# Nanobody mutations against a UDP-N-acetylglucosamine 2-epimerase

The target was a protein from a hydrothermal vent metagenome, annotated as a UDP-N-acetylglucosamine 2-epimerase and possibly representing just one domain. The binder was a nanobody, numbered sequentially along its chain. Nothing was measured in a laboratory: every structure and every effect described here was computed.

Target sequence: MLGPVRQEVLSGYSNKSKFDKLNTKLKYFEDTQIVDDDYVQAATFSNTCRSKGVQGSHIDFLICAVAFRLKSEIFTTDNDFSYYEKHIPIQLFKM

Starting nanobody: QVQLVESGGGLVQAGGSLRLSCAASGSTTGVVNQGWYRQAPGKQRELVATIWDDGTIRYADSVKGRFTISRDNAKNTVYLQMNSLKPEDTAVYYCRHTLLIDGEYESYWGQGTQVTVSS

The target site combined helical residues (Gln41, Thr44, Phe45, Asn47, Thr48, Ser51, Lys52, Phe68, Glu85, Lys86 and His87) with loop residues (Lys71, Ile88, Pro89, Gln91 and Lys94). Initially, the nanobody's CDR3 reached the stretches from Gln41 to Lys52 and from Glu85 to Pro89, while CDR2 gathered around Lys71 and Gln91. Each mutant was built from and compared with the incumbent, the best design up to that point. All mutations were in the nanobody.

## 1. Ser107Asp

Ser107Asp, in CDR3, was predicted to be damaging. The serine had only grazed the target's Lys86 and His87, and the mutant could not be placed reliably. Despite the nearby lysine, a carboxylate may have been unwelcome so close to the target's Glu85.

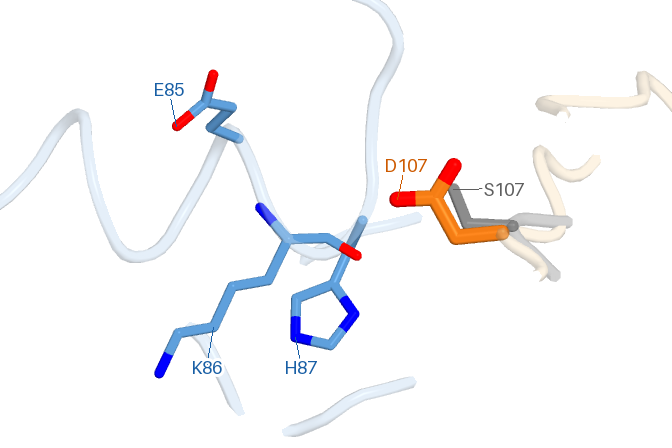
Ser107Asp beside target Glu85, Lys86 and His87, with the old side chain in gray, the new one in orange and target residues in blue. Dashes in these pictures mark polar contacts in a single prediction; the text follows the consensus of the predictions, so the two can differ.

## 2. Tyr59Trp

Tyr59Trp, in CDR2, was predicted to be tolerated, and the incumbent stayed. Tyrosine had made marginal contact with the target's Glu73, and tryptophan found no lasting partner. The position probably lay too far out for a larger ring to matter.

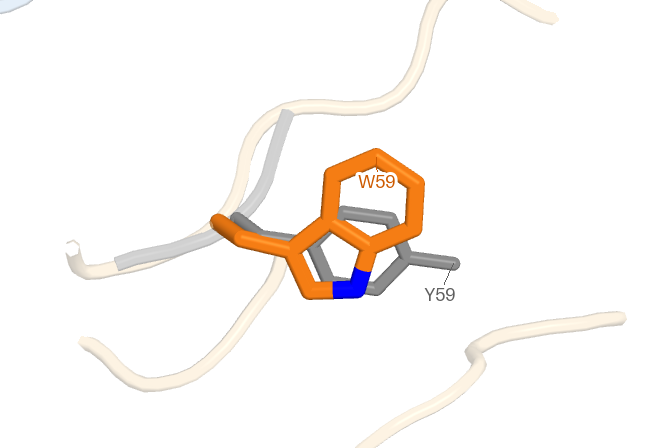
Tyr59Trp, with no target residue near enough to draw.

## 3. Tyr105Met

The CDR3 mutant Tyr105Met underperformed in silico. Tyrosine had hydrogen-bonded to the target's Gln41 and rested against Thr44, Phe45 and Pro89, whereas the methionine mutant had no dependable pose. A flexible, nonpolar chain presumably could replace neither the flat ring nor its hydroxyl.

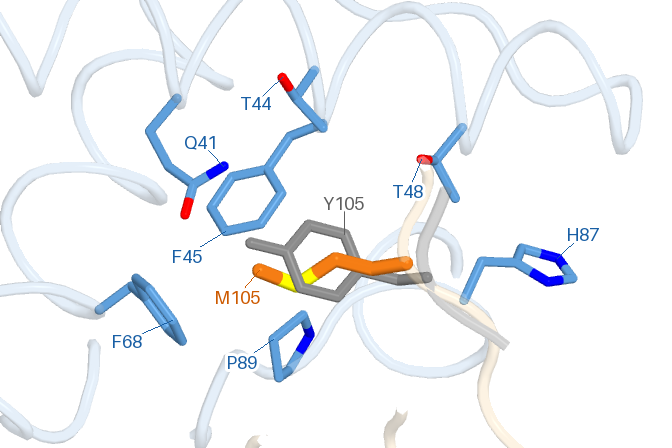
Tyr105Met among target Gln41, Thr44, Phe45, Thr48, Phe68, His87 and Pro89.

## 4. Asp54Thr

Asp54Thr, in CDR2, was expected to hurt. Aspartate had formed a salt bridge with the target's Lys71, and with neutral threonine the binding mode became uncertain. The charge pair seemed to help hold this loop on the target.

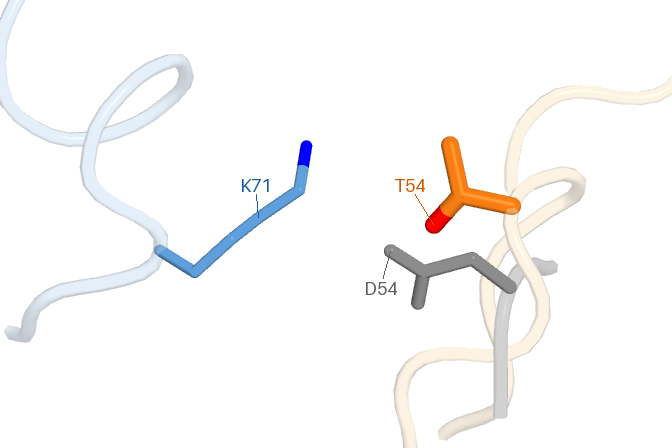
Asp54Thr next to target Lys71.

## 5. Glu104Tyr

With Glu104Tyr in CDR3, the nanobody was predicted to bind far better, and this mutant became the incumbent. Glutamate had merely brushed the target's Thr48 and Ser51, but tyrosine lay against both and against Asn47. The neighbouring nanobody residue Tyr105 also gained packing on Thr48, although Arg96 lost its hydrogen bond to the backbone of the target's Ile88. A broad ring probably covered this uncharged helical surface better than a carboxylate, which is costly to strip of water.

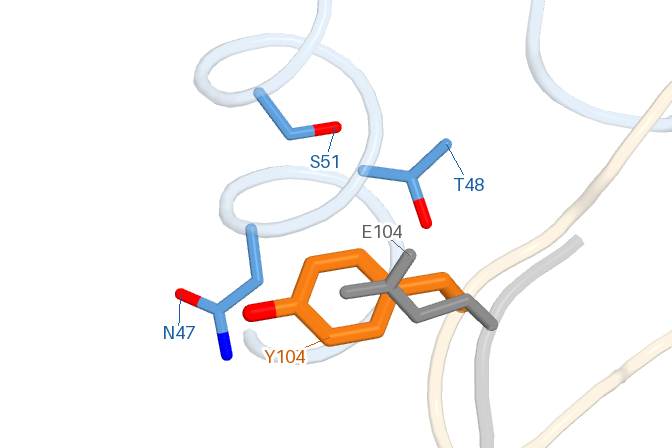
Glu104Tyr against target Asn47, Thr48 and Ser51.

## 6. Tyr104Phe and Tyr105Gly

Together, the CDR3 mutations Tyr104Phe and Tyr105Gly were predicted to be severely damaging, and no trustworthy pose emerged. Phenylalanine kept the ring that had covered the target's Asn47, Thr48 and Ser51, while glycine removed the side chain that had engaged Gln41, Phe45 and Pro89. Given Tyr105Met, glycine was the likelier cause, but the pair could not show whether position 104 needed its hydroxyl.

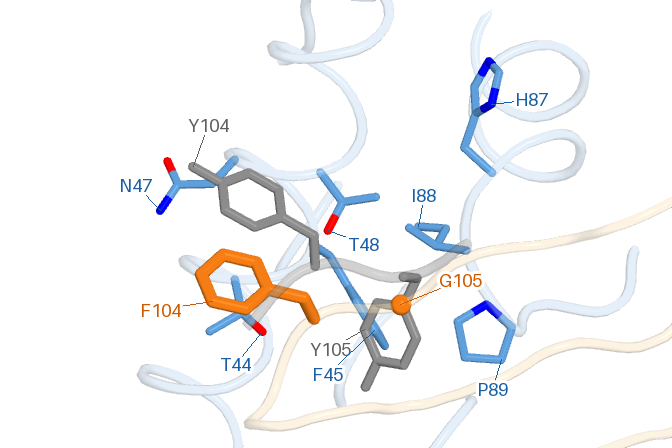
Tyr104Phe and Tyr105Gly with target Thr44, Phe45, Asn47, Thr48, His87, Ile88 and Pro89.

## 7. Tyr104Asp

Tyr104Asp was predicted to bind worse than the incumbent. Aspartate made a hydrogen bond to the target's Thr48 but gave up the ring's packing along the helix. The nanobody's Tyr105 also lost its packing and its backbone hydrogen bond to Thr48. A small polar contact apparently could not make up for the lost coverage.

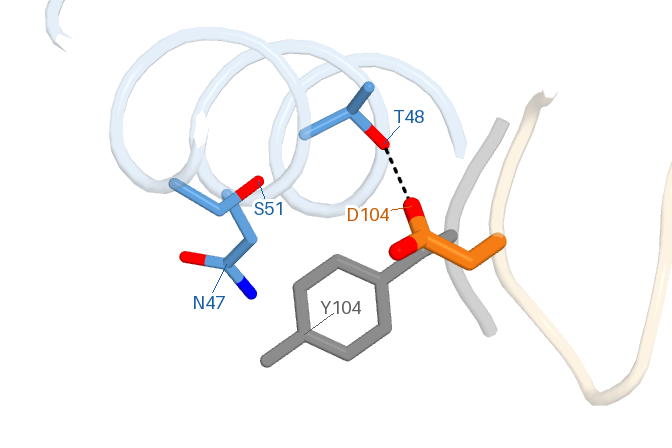
Tyr104Asp near target Asn47, Thr48 and Ser51.

## 8. Arg58Gln and Tyr104His

Arg58Gln in CDR2 with Tyr104His in CDR3 performed about level with the incumbent in silico and was not kept. Glutamine preserved arginine's hydrogen bond to the backbone of the target's Lys71. The pose changed, however, and histidine lay against Lys86, His87 and Ile88 instead of Asn47, Thr48 and Ser51. The tie therefore did not show that histidine could do tyrosine's job on the original patch.

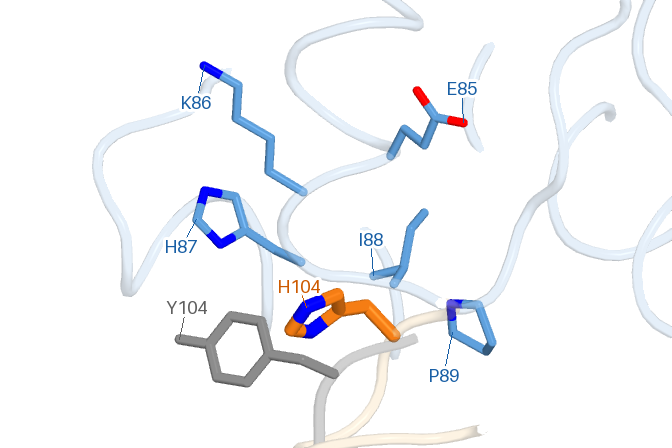
Tyr104His with target Glu85, Lys86, His87, Ile88 and Pro89, the old binder being overlaid on the new pose.

## 9. Asp54Gln and Tyr104Gln

Combining Asp54Gln in CDR2 with Tyr104Gln in CDR3 was expected to hurt badly. Neutral amides replaced both the charge that had paired with the target's Lys71 and the ring that had covered Asn47, Thr48 and Ser51, leaving the pose unresolved. Each position had already been sensitive alone, so both mutations may have contributed.

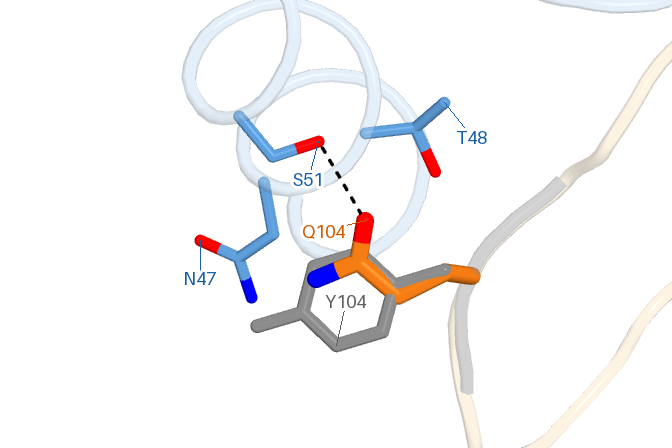
Tyr104Gln beside target Asn47, Thr48 and Ser51.

## 10. Tyr104Thr

Tyr104Thr underperformed the incumbent in silico. Where tyrosine had spanned the target's Asn47, Thr48 and Ser51, threonine scarcely reached Thr48. Since threonine is neutral and has a hydroxyl, tyrosine's advantage probably came from its size and shape as well as any relief from charge.

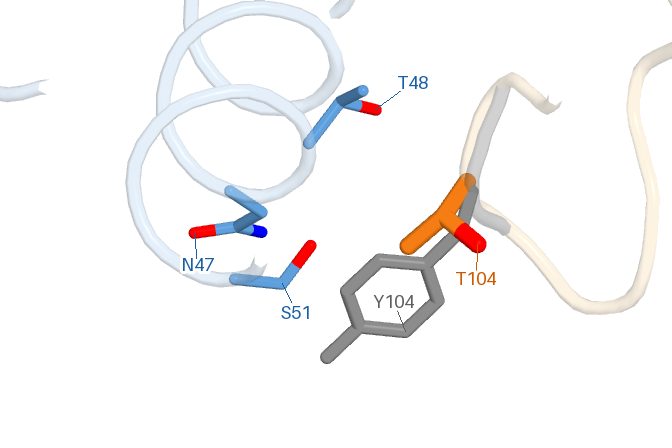
Tyr104Thr facing target Asn47, Thr48 and Ser51.

## 11. Arg58Asn and Thr98Tyr

Arg58Asn in CDR2 with Thr98Tyr in CDR3 was predicted to be advantageous, and both passed into the new incumbent. Asparagine gave up the hydrogen bond to the backbone of the target's Lys71, only skimming Lys71 and Gln91. Tyr98 kept threonine's packing on the target's Pro89, extended it to Ile88 and hydrogen-bonded to the backbone of Glu85 and Ile88. The nanobody's Arg96 meanwhile lost its bond to the Glu85 backbone.

Tyrosine plausibly suited this spot by offering a ring to nonpolar side chains and a hydroxyl to the exposed main chain. Neither mutation was tried alone, so the credit belonged to the pair.

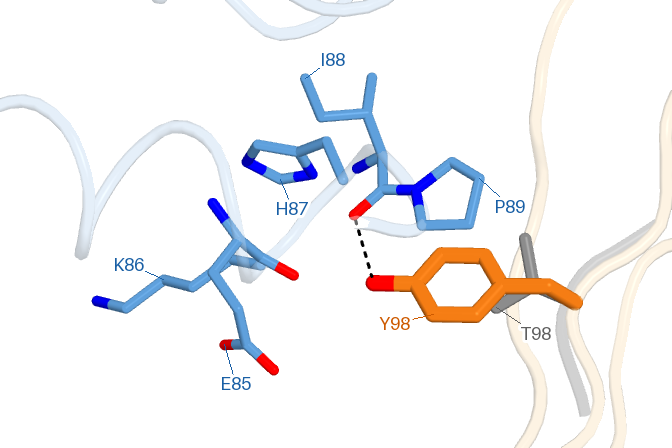
Thr98Tyr with target Glu85, Lys86, His87, Ile88 and Pro89.

## 12. Thr50His and Tyr105Asn

The mutant carrying Thr50His in CDR2 and Tyr105Asn in CDR3 was predicted to bind much worse, with no reliable placement. Thr50 had hydrogen-bonded to the target's Gln91, while Tyr105 had bonded to Gln41 and nestled among Thr44, Phe45, Thr48 and Pro89. Asparagine was probably too short and polar to fill that space, and histidine's share of the loss remained unknown.

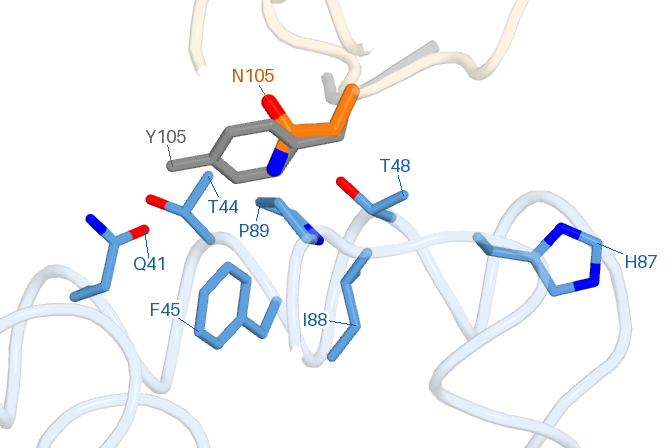
Tyr105Asn, overlaid on the earlier design's pose, with target Gln41, Thr44, Phe45, Thr48, His87, Ile88 and Pro89.

## 13. Trp52Tyr and Asp54Gly

Trp52Tyr and Asp54Gly, both in CDR2, were together predicted to be damaging. Tryptophan had leaned on the target's Phe68 and Lys71; the smaller tyrosine retained Lys71 and hydrogen-bonded to Gln91 but lost Phe68. Glycine abolished the salt bridge to Lys71 and made no persistent contact. The result agreed with Asp54Thr, although reduced aromatic packing may also have counted.

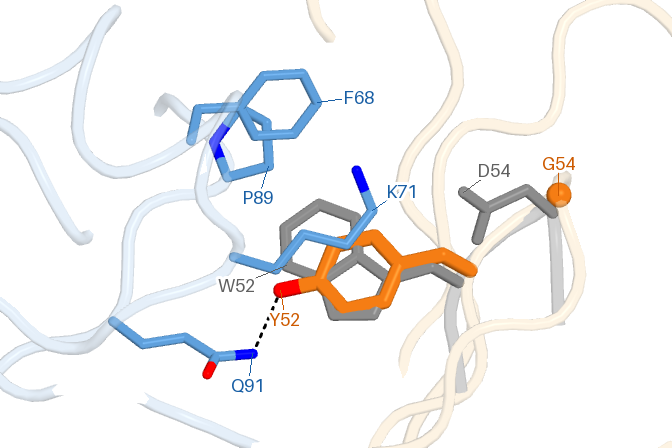
Trp52Tyr and Asp54Gly near target Phe68, Lys71, Pro89 and Gln91.

## 14. Tyr59Phe

Tyr59Phe, in CDR2, was expected to make little difference and was not adopted. Neither ring held a stable contact with the target, which probably explained why the hydroxyl was as unimportant as tryptophan's extra bulk had been.

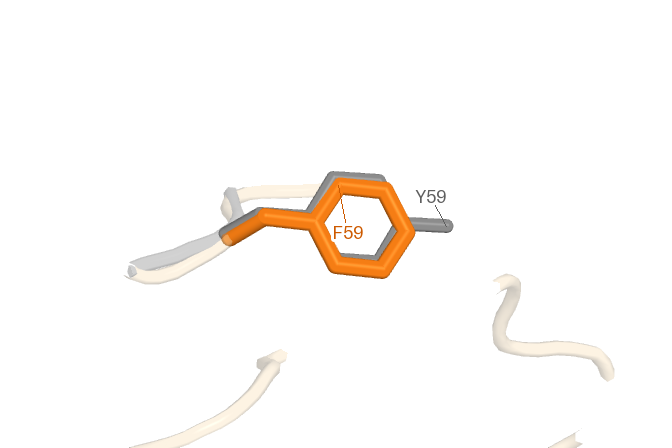
Tyr59Phe, with no target residue within drawing range.

## 15. Ile57Thr

Ile57Thr, also in CDR2, was predicted to be tolerated, leaving the incumbent in place. Neither side chain consistently touched the target, so exchanging one branched residue for a more polar one presumably left the interface undisturbed.

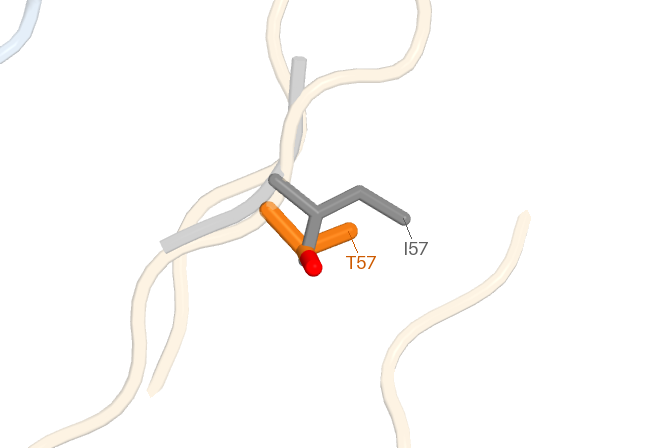
Ile57Thr, with no target residue close enough to show.

## 16. Gly103Asp

The CDR3 mutant Gly103Asp roughly matched the incumbent in silico and was not carried forward. Aspartate, like glycine, only grazed the target's Thr44 and Thr48, and its charge could probably remain in water. The nanobody's Arg96 regained its bond to the backbone of the target's Glu85, and Tyr105 added packing on Ile88, without a clear benefit.

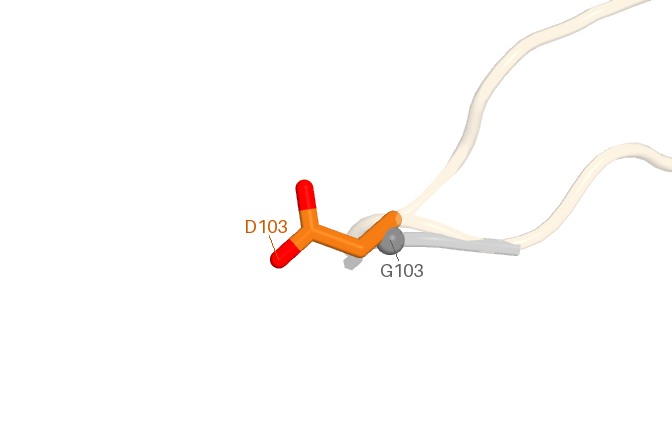
Gly103Asp, shown without target residues because none was near enough.

## 17. Asn33Thr

Asn33Thr, in CDR1, was expected to help, and it became the incumbent. Both side chains made only glancing contact with the target's Pro89. The nanobody's Arg96 recovered its hydrogen bond to the backbone of the target's Glu85, but that had also happened with Gly103Asp to no advantage. The contacts thus left this gain largely unexplained.

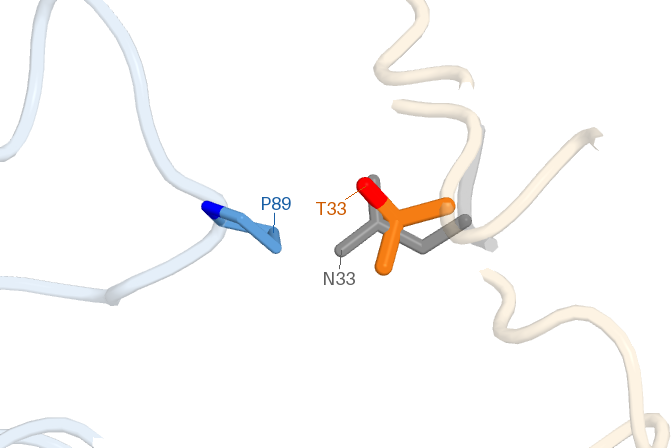
Asn33Thr beside target Pro89.

## 18. Thr50Phe and Tyr104Asp

Thr50Phe in CDR2 with Tyr104Asp in CDR3 underperformed by a wide margin in silico. Phenylalanine pressed against the target's Gln91, which threonine had by then only brushed. Asp104 again traded helix packing for a hydrogen bond to the target's Thr48, and the nanobody's Tyr105 lost its packing there. New contacts from the nanobody's Tyr37, Leu47 and Trp52 to the target's Glu85, Phe93 and Gln91, respectively, did not compensate. Tyr104Asp alone had cost less, hinting that phenylalanine added harm, though the incumbent had changed since.

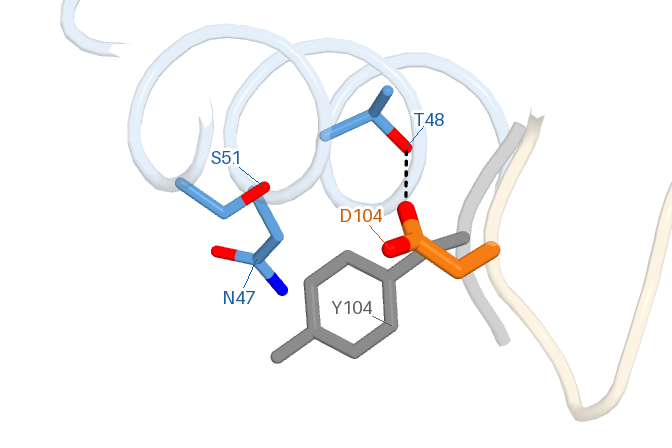
Tyr104Asp alongside target Asn47, Thr48 and Ser51.

## 19. Tyr105Thr

Tyr105Thr, in CDR3, was predicted to be strongly damaging. Threonine kept packing on the target's Phe45 and Pro89, retained its backbone bond to Thr48 and added a hydrogen bond to the backbone of His87. It lost the Gln41 bond and the packing on Thr44 and Thr48. Elsewhere, the nanobody's Tyr37, Glu46 and Trp52 gained contacts with the target's Glu85, Lys94 and Gln91, respectively. These apparently could not replace a ring that reached across the site.

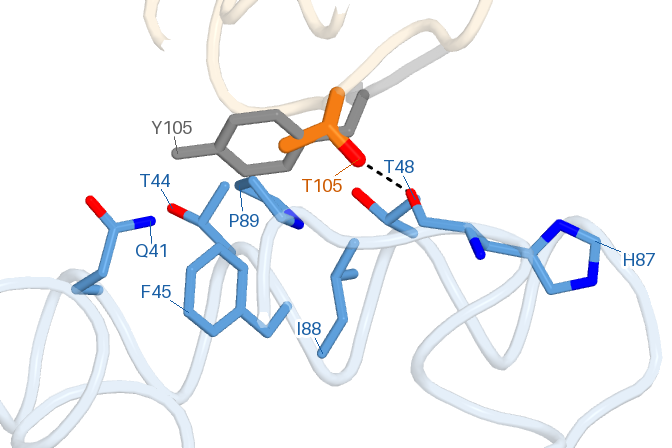
Tyr105Thr among target Gln41, Thr44, Phe45, Thr48, His87, Ile88 and Pro89.

## The final design and what the target favored

The best design overall was the mutant from trial 17, carrying Asn33Thr, Arg58Asn, Thr98Tyr and Glu104Tyr. It was predicted to bind far better than the starting nanobody, with a confidently modelled interface.

Final nanobody: QVQLVESGGGLVQAGGSLRLSCAASGSTTGVVTQGWYRQAPGKQRELVATIWDDGTINYADSVKGRFTISRDNAKNTVYLQMNSLKPEDTAVYYCRHYLLIDGYYESYWGQGTQVTVSS

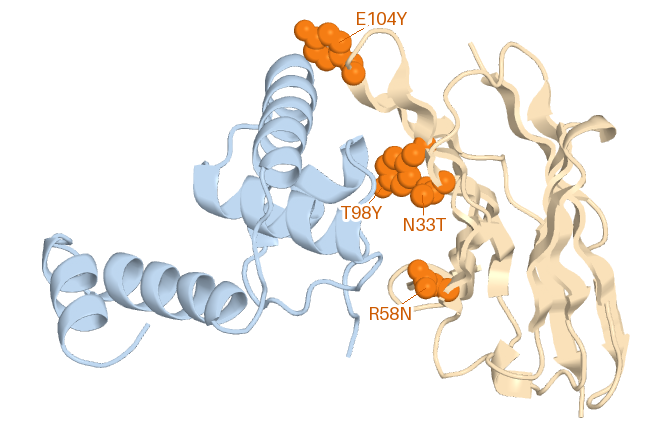
The final complex, with the target in pale blue, the nanobody in pale orange and side chains that differ from the start as orange spheres.

The predictions favored an interface built on CDR3 tyrosines. Tyr104 covered the target's Asn47, Thr48 and Ser51, while Tyr105 joined packing on Thr44, Phe45, Thr48 and Pro89 to a hydrogen bond with Gln41. Tyr98, supported only together with Asn58, engaged Ile88, Pro89 and the adjoining backbone. Around them, the nanobody's Arg96 and Glu106 formed salt bridges with the target's Glu85 and Lys52, though neither was mutated.

In CDR2, the predictions favored keeping a negative charge at position 54 for the target's Lys71. Trp52 supplied a large ring against Phe68 and Lys71, and Asn58 ended up hydrogen-bonded to Gln91, but neither was tested alone. Threonine was preferred to asparagine at CDR1 position 33, while positions 57, 59 and 103 accepted the mutations tried without benefit.

The predictions argued against replacing Tyr105, putting small or acidic side chains at 104, neutralizing Asp54 or placing aspartate at 107. Larger residues at 50 were also suspect, although they appeared only alongside other mutations. Above all, the models favored preserving aromatic coverage of the target's helix, whose loss new hydrogen bonds did not repay.